# Refining a minibinder against a DUF2577 family protein

The target is a DUF2577 family protein from a Clostridiales bacterium.

Target sequence: MSIKYAGTAHDGGVTADIICGVVTSTSPLSVKIDNNVTLTGSALITPASIYSRTFNVNIGGTSYTGTVSSELAKGSYVMMVRAEGGQCYAIIDIIK

Starting binder sequence: PSSEENYELYFKATDKLASIIIKNDPEIRSLGRLETLAAAAIVIKIIFEKMTPEEIQEVLDTGDYDLIQPYVEEGKEEFYRRFGR

Predicted complex (target, then binder):
């Protein structure tokens, strides 16, 4: 069977490394990327290490700093990029 | 709302949308490999947030870049905001 669209016909060569997954657990974090494949642990790189957002708010003259990342929840869809070598996936963004 | 139908559509659509985006936008293609992947991923996220399943299916069926071009522009702006200077 040759239904593999998977990148073999592309001139660009990179599209197979972009994957949509669904969060199946948040503690510990698990993301399903295929009917038979669920990523956990060291297979996942979380967005906080790549592009976490920091904000500052002042209350009564005291400055507070928080980090805001979109909160992952069971059932959330995420866009991911597969690292070169295929051993881990970085979560790029959450589909809201 | 999320359902099994959206799950299958999103997983099926991602590869084809990435191909359409990268093939038709030379600015995204000119980035480094990781940056190209990240920018395309952000565009696809916006497509899934803002387009209906029926609209997404039309893009898959036709390959018509014009249908997604506004989201490509929005995604590039977001990518540069997050990763650029």
């Amino acid at each position: 069977m040759s239904i593999k669209y998977a990148g073999t016909a592309h001139d660009g060569g990179v599209t197979a490394d972009i994957i949509c997954g669904v969060v199946t657990s948040t503690s510990p974090l698990s993301v399903k990327i295929d009917n038979n494949v669920t990523l956990t642990g060291s297979a996942l790189i979380t967005p906080a290490s790549i592009y976490s957002r920091t904000f500052n708010v002042n209350i009564g003259g005291t400055s507070y700093t928080g980090t805001v990342s979109s909160e992952l929840a069971k059932g959330s869809y995420v866009m991911m990029v597969r690292a070169e070598g295929g051993q881990c996936y970085a979560i790029i963004d959450i589909i809201k | 709302p999320s359902s099994e139908e959206n799950y299958e559509l999103y997983f099926k659509a991602t590869d084809k949308l990435a191909s359409i985006i990268i093939k038709n936008d030379p600015e995204i293609r000119s980035l480094g490999r990781l940056e190209t992947l990240a920018a395309a991923a952000i565009v696809i996220k916006i497509i899934f947030e803002k387009m209906t399943p029926e609209e997404i299916q039309e893009v898959l069926d036709t390959g018509d870049y014009d249908l997604i071009q506004p989201y490509v522009e929005e995604g590039k702006e977001e990518f540069y905001r997050r990763f650029g200077r």

All structures and binding outcomes here are computed predictions, not laboratory measurements.

## Helix 1 and the hydrophobic patch beneath helix 3

Candidate 1 makes the binder replacements S2→T, S3→A, F11→M and L37→E. It comes out behind its parent, the best design so far, in the prediction. M11 reaches additional target residues, but E37 loses target V14 and D17, and the binder shifts, releasing target T15. Repulsion between E37 and target D17 may contribute.

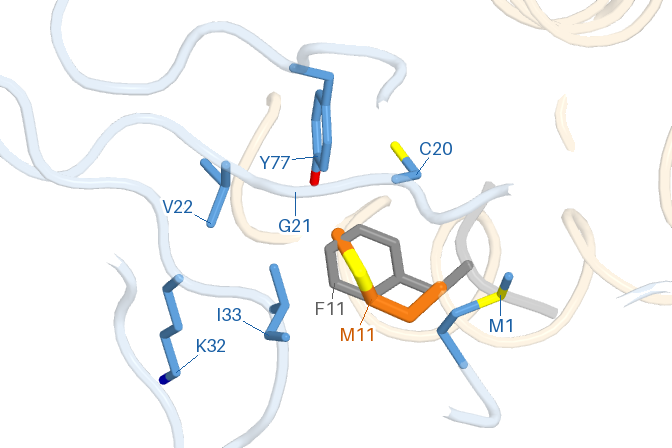
Binder F11→M near target C20, G21, I33 and Y77, with the old side chain gray, the new one orange and target residues blue. Each close-up shows one of several predicted models, with close polar atoms joined by dashes; the text counts only contacts that most of the models share.

Candidate 2 combines Y7→W, Y10→N, K16→E and I22→V, which together are expected to hurt. W7 lacks the tyrosine's hydrogen bond to target K32, and the smaller N10 leaves target C20 and Y77. The binder moves, perhaps because helix 1 has less support.

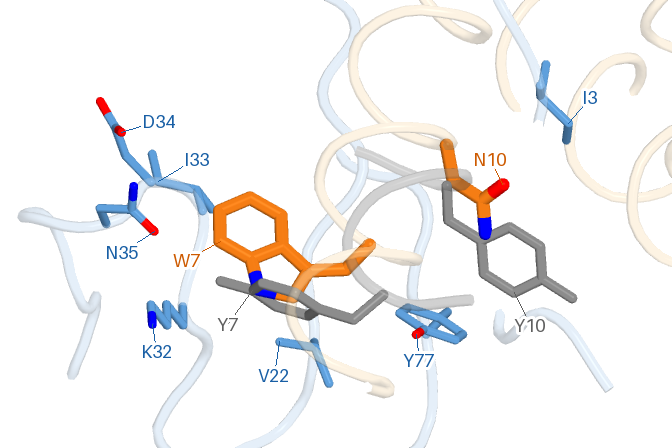
Y7→W and Y10→N near target V22, K32 and Y77.

With S3→Y, L37→I and F48→I, candidate 3 falls far behind in the prediction. It cannot be placed reliably, so no new contacts explain the result. One possible cost is the F48 ring, which lies against target M79 and I95 in the parent.

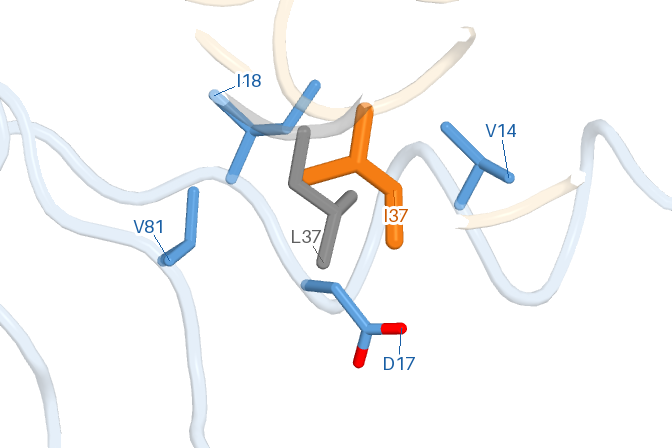
L37→I beside target V14, D17, I18 and V81.

## The surfaces around target D93, T15 and I92

Candidate 4 carries Y7→E, D15→E, K45→E and R82→Y. The set is expected to hurt greatly, and its binding position is uncertain. In the parent, binder K45 and R82 both form salt bridges with target D93. Removing both positive charges and adding a negative one probably turns attraction into repulsion.

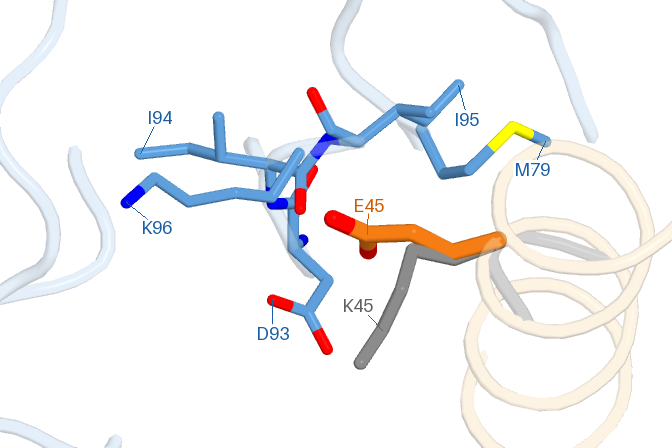
K45→E, overlaid on the parent's pose, near target D93 and I95.

Y10→M, D15→N, T36→R and L37→I put candidate 5 far behind in the prediction. No dependable complex emerges. It shares I37 with candidate 3, so a side chain branched near the backbone may fit poorly against target V14, I18 and V81, although neither candidate isolates that replacement.

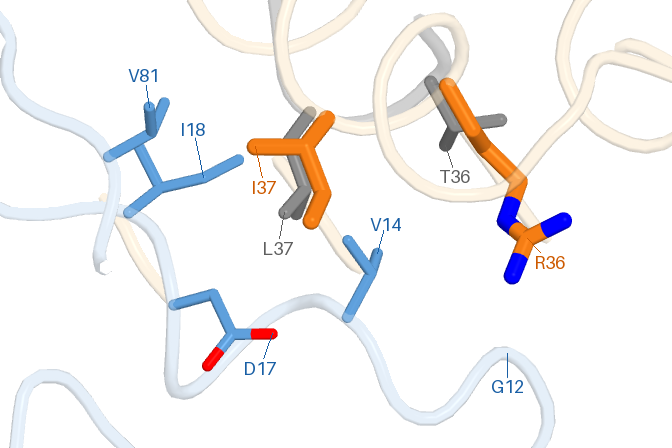
L37→I and T36→R near target V14, D17, I18 and V81.

Candidate 6 introduces A18→T, L34→P, K45→R and R82→Y, and is predicted to come out behind. R45 preserves a salt bridge to target D93, but Y82 loses both the other bridge and a hydrogen bond to the backbone of target I92. The binder also shifts. Proline, which lacks a backbone hydrogen-bond donor, might disturb helix 3.

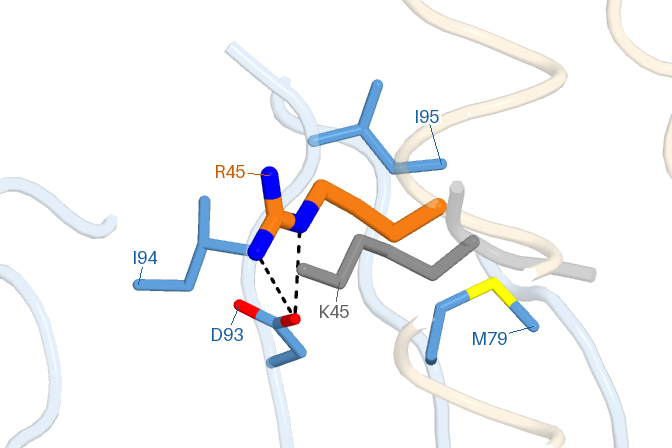
K45→R beside target D93, I94 and I95.

In candidate 7, S2→L, Y7→L, L37→T and A41→L are expected to hurt badly. Without a trustworthy placement, the cause stays open. L7 cannot hydrogen-bond through its side chain to target K32, and L41 may crowd the spot where alanine meets target I92.

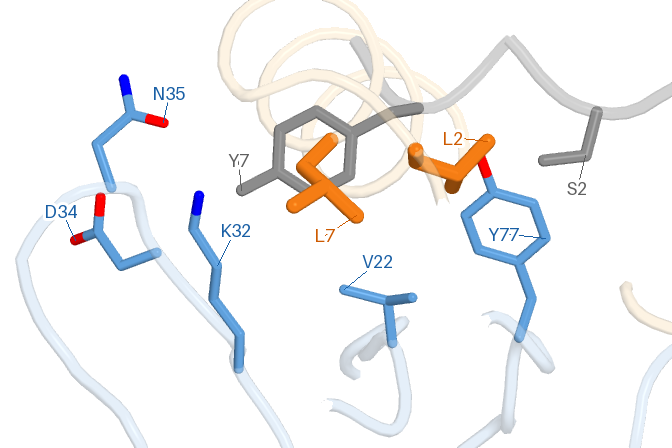
Y7→L and S2→L, overlaid on the parent's pose, near target V22, K32 and Y77.

## The target strands around I33 and V81

Candidate 8 makes Y7→F, Y10→R, F11→Q and D15→K. It comes out ahead in the prediction and becomes the parent. F7 gives up the hydrogen bond to target K32 but extends its packing to target I33 and D34. R10 still lies against target C20 and Y77, while Q11 trades ring packing for a hydrogen bond to the backbone of target I33. Broader ring contact and a polar partner for exposed backbone may outweigh the bond to target T15 that position 15 loses.

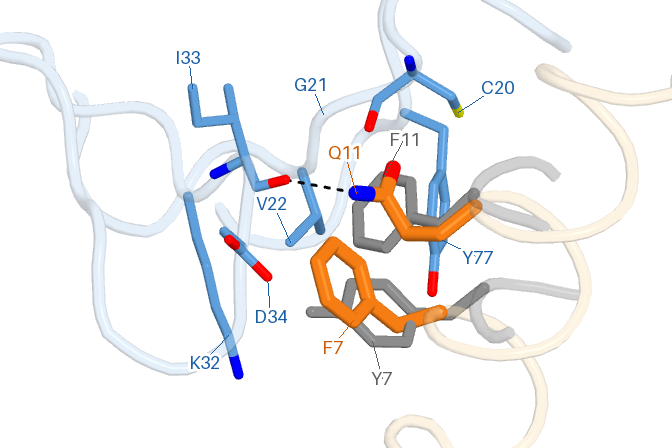
Y7→F and F11→Q near target C20, K32, I33 and D34.

Candidate 9, with L34→V, A40→S, A41→G and F83→L, lands far behind in the prediction. Its placement is unresolved. Of the replaced residues, only A41 packs steadily in the parent, against target M79 and I92. Glycine removes that methyl group and may also loosen the helix.

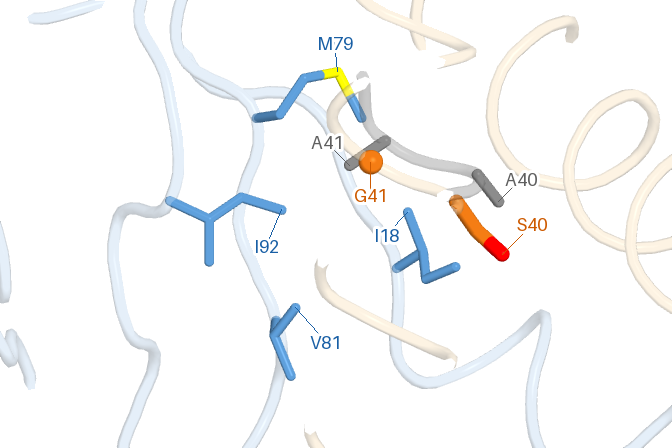
A41→G and A40→S near target I18, M79, V81 and I92.

L37→F, R82→M and F83→L make up candidate 10 and are expected to hurt substantially. F37 touches the same target residues as leucine, whereas neutral M82 loses the bonds to target I92 and D93. This again suggests a role for the binder's arginine, although binder F7 and R33 also lose contacts.

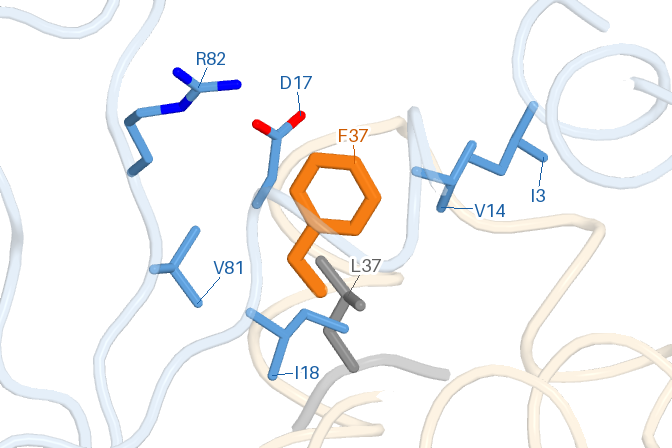
L37→F among target V14, D17, I18 and V81.

Candidate 11 applies F7→Y, R10→Y, Q11→F and L34→P, and the prediction places it behind. Y7 no longer contacts target K32, I33 or D34, and F11 cannot make glutamine's hydrogen bond. These losses support the reading of candidate 8, but the proline could share responsibility.

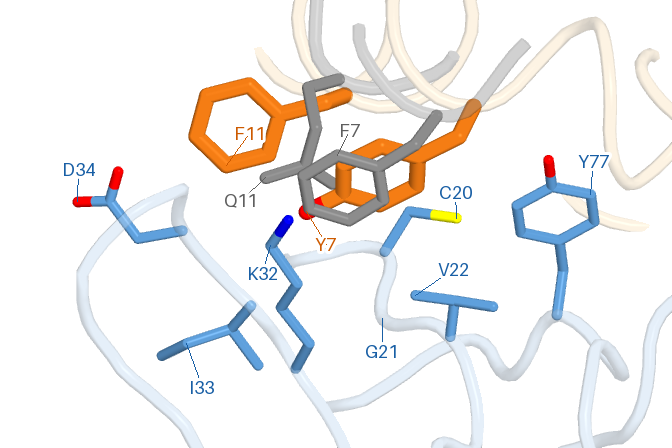
F7→Y and Q11→F near target V22, I33, D34 and Y77.

## Helix 3 and its charged neighbours

Candidate 12 brings N6→L, S19→K and L37→K. These are expected to help, and all three pass into the new parent. L6 now rests on target Y77, and K19 on target T15. K37 keeps leucine's contacts while adding a salt bridge to target D17 and a hydrogen bond to the backbone of target R82. Binder R33 gives up those same two bonds and pairs with target E84. Lysine plausibly suits this site because its hydrocarbon stem covers the hydrophobic patch while its charged tip reaches the acidic edge.

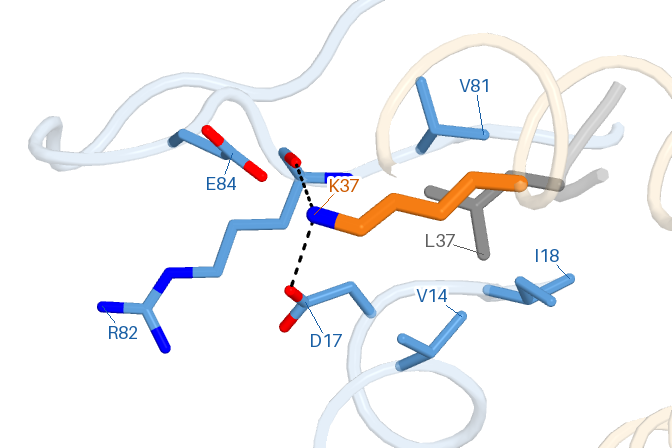
L37→K near target V14, D17, V81 and R82.

For candidate 13, T36→F, A38→N and E49→D leave the prediction about level, so the parent stays. D49 keeps the hydrogen bond to the backbone of target K96. F36 adds packing on target V14, T15 and I18, possibly offset by contacts lost at binder K37 and A41.

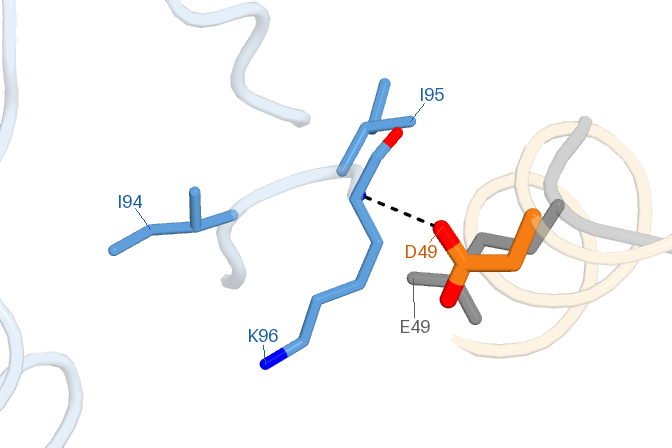
E49→D beside target I94, I95 and K96.

Candidate 14 combines L34→E, A38→R, I42→L and F83→Y. It moves ahead in the prediction and takes over as parent. R38 lies against target I92, which alanine only grazes, and L42 maintains its own contact there. Fuller coverage of this hydrophobic residue may compensate for placing E34 near the like-charged target E84, which loses its salt bridge with binder R33.

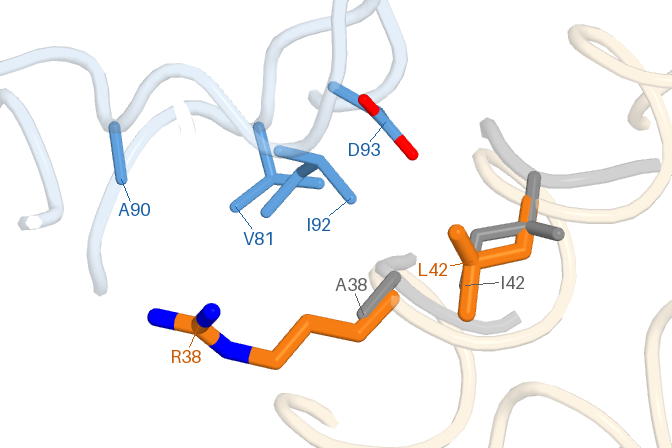
A38→R and I42→L near target V81, A90 and I92.

## Helix 1 and the surface around target M79

Candidate 15 contains F7→D, I22→E, A41→M and E49→L, a combination expected to hurt severely. D7 loses the ring's contacts with target K32 and D34, and L49 loses the bond to target K96. E22 gains hydrogen bonds around target T15, and M41 touches more of the target, but these additions apparently cannot compensate.

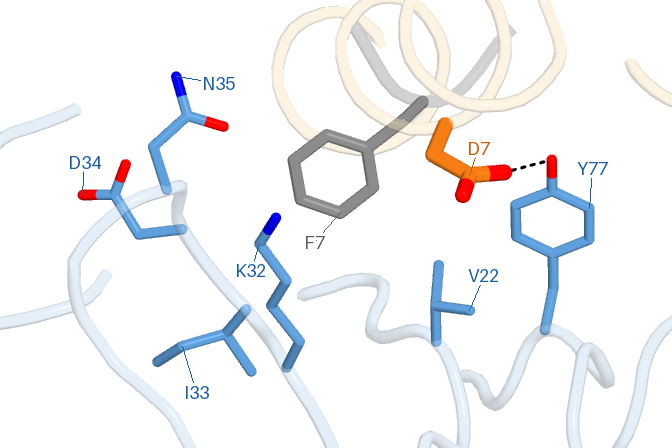
F7→D near target V22, K32, D34 and Y77.

With K19→Y, F48→N and R82→Y, candidate 16 comes out far behind in the prediction. Y19 switches from target T15 to target I3. The small, polar N48 gives up packing on target C20, M79 and I95, and Y82 loses the bonds to target I92 and D93. Losing a hydrophobic anchor and a charged one together is a likely explanation.

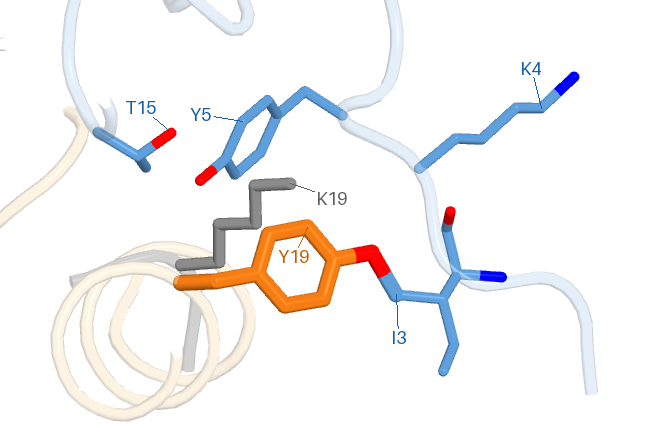
K19→Y near target I3, K4, Y5 and T15.

Candidate 17 makes Q11→V, I20→F and K23→I. These are expected to make little difference and are not kept. Positions 20 and 23 have no lasting target contact before or after. V11 loses glutamine's hydrogen bond, which in this parent goes to the backbone of target C20, while binder F7, T14 and A18 gain packing. That bond therefore seems dispensable.

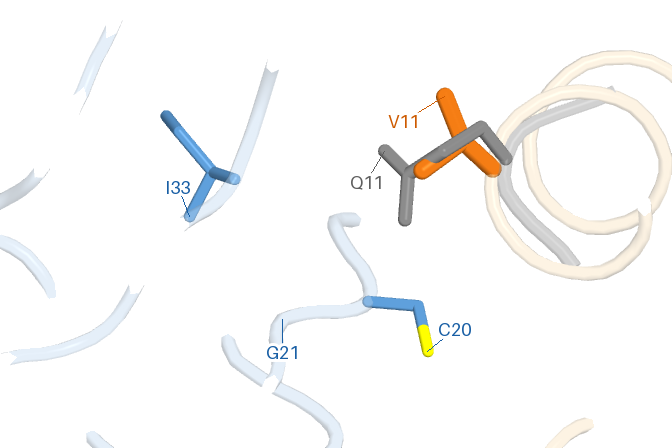
Q11→V beside target C20, G21 and I33.

## The whole interface

Candidate 14 is the best design overall, far ahead of the start in the prediction. It accumulates the replacements of candidates 8, 12 and 14.

Final binder sequence: PSSEELFELRQKATKKLAKIIIKNDPEIRSLGREETKRAAALVIKIIFEKMTPEEIQEVLDTGDYDLIQPYVEEGKEEFYRRYGR

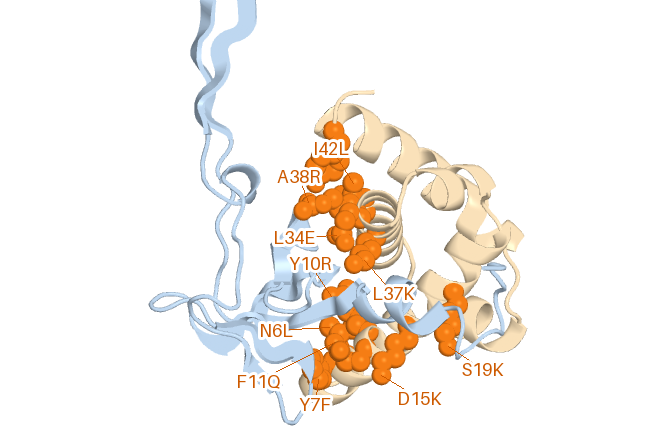
The final complex, with the target pale blue, the binder pale orange and side chains that differ from the start as orange spheres.

Because the replacements come in groups, preferences at single positions remain inferences. On binder helix 1, the predictions favor phenylalanine at 7 against target V22, K32 and D34, flanked by L6 and R10 on target Y77. Position 11 tolerates glutamine or valine.

On helix 3, they favor lysine at 37, spanning the hydrophobic patch to target D17. Binder R38, A41 and L42 cover target I92, while binder I44 and F48 supply hydrophobic bulk against target M79. Either acidic residue at 49 can reach the backbone of target K96. Positive side chains at binder 45 and 82 complement target D93.

The predictions disfavor sets that remove those positive charges, take the ring from 7 or 48, put glutamate or a β-branched residue at 37, introduce proline at 34, or exchange A41 for glycine or a bulky side chain.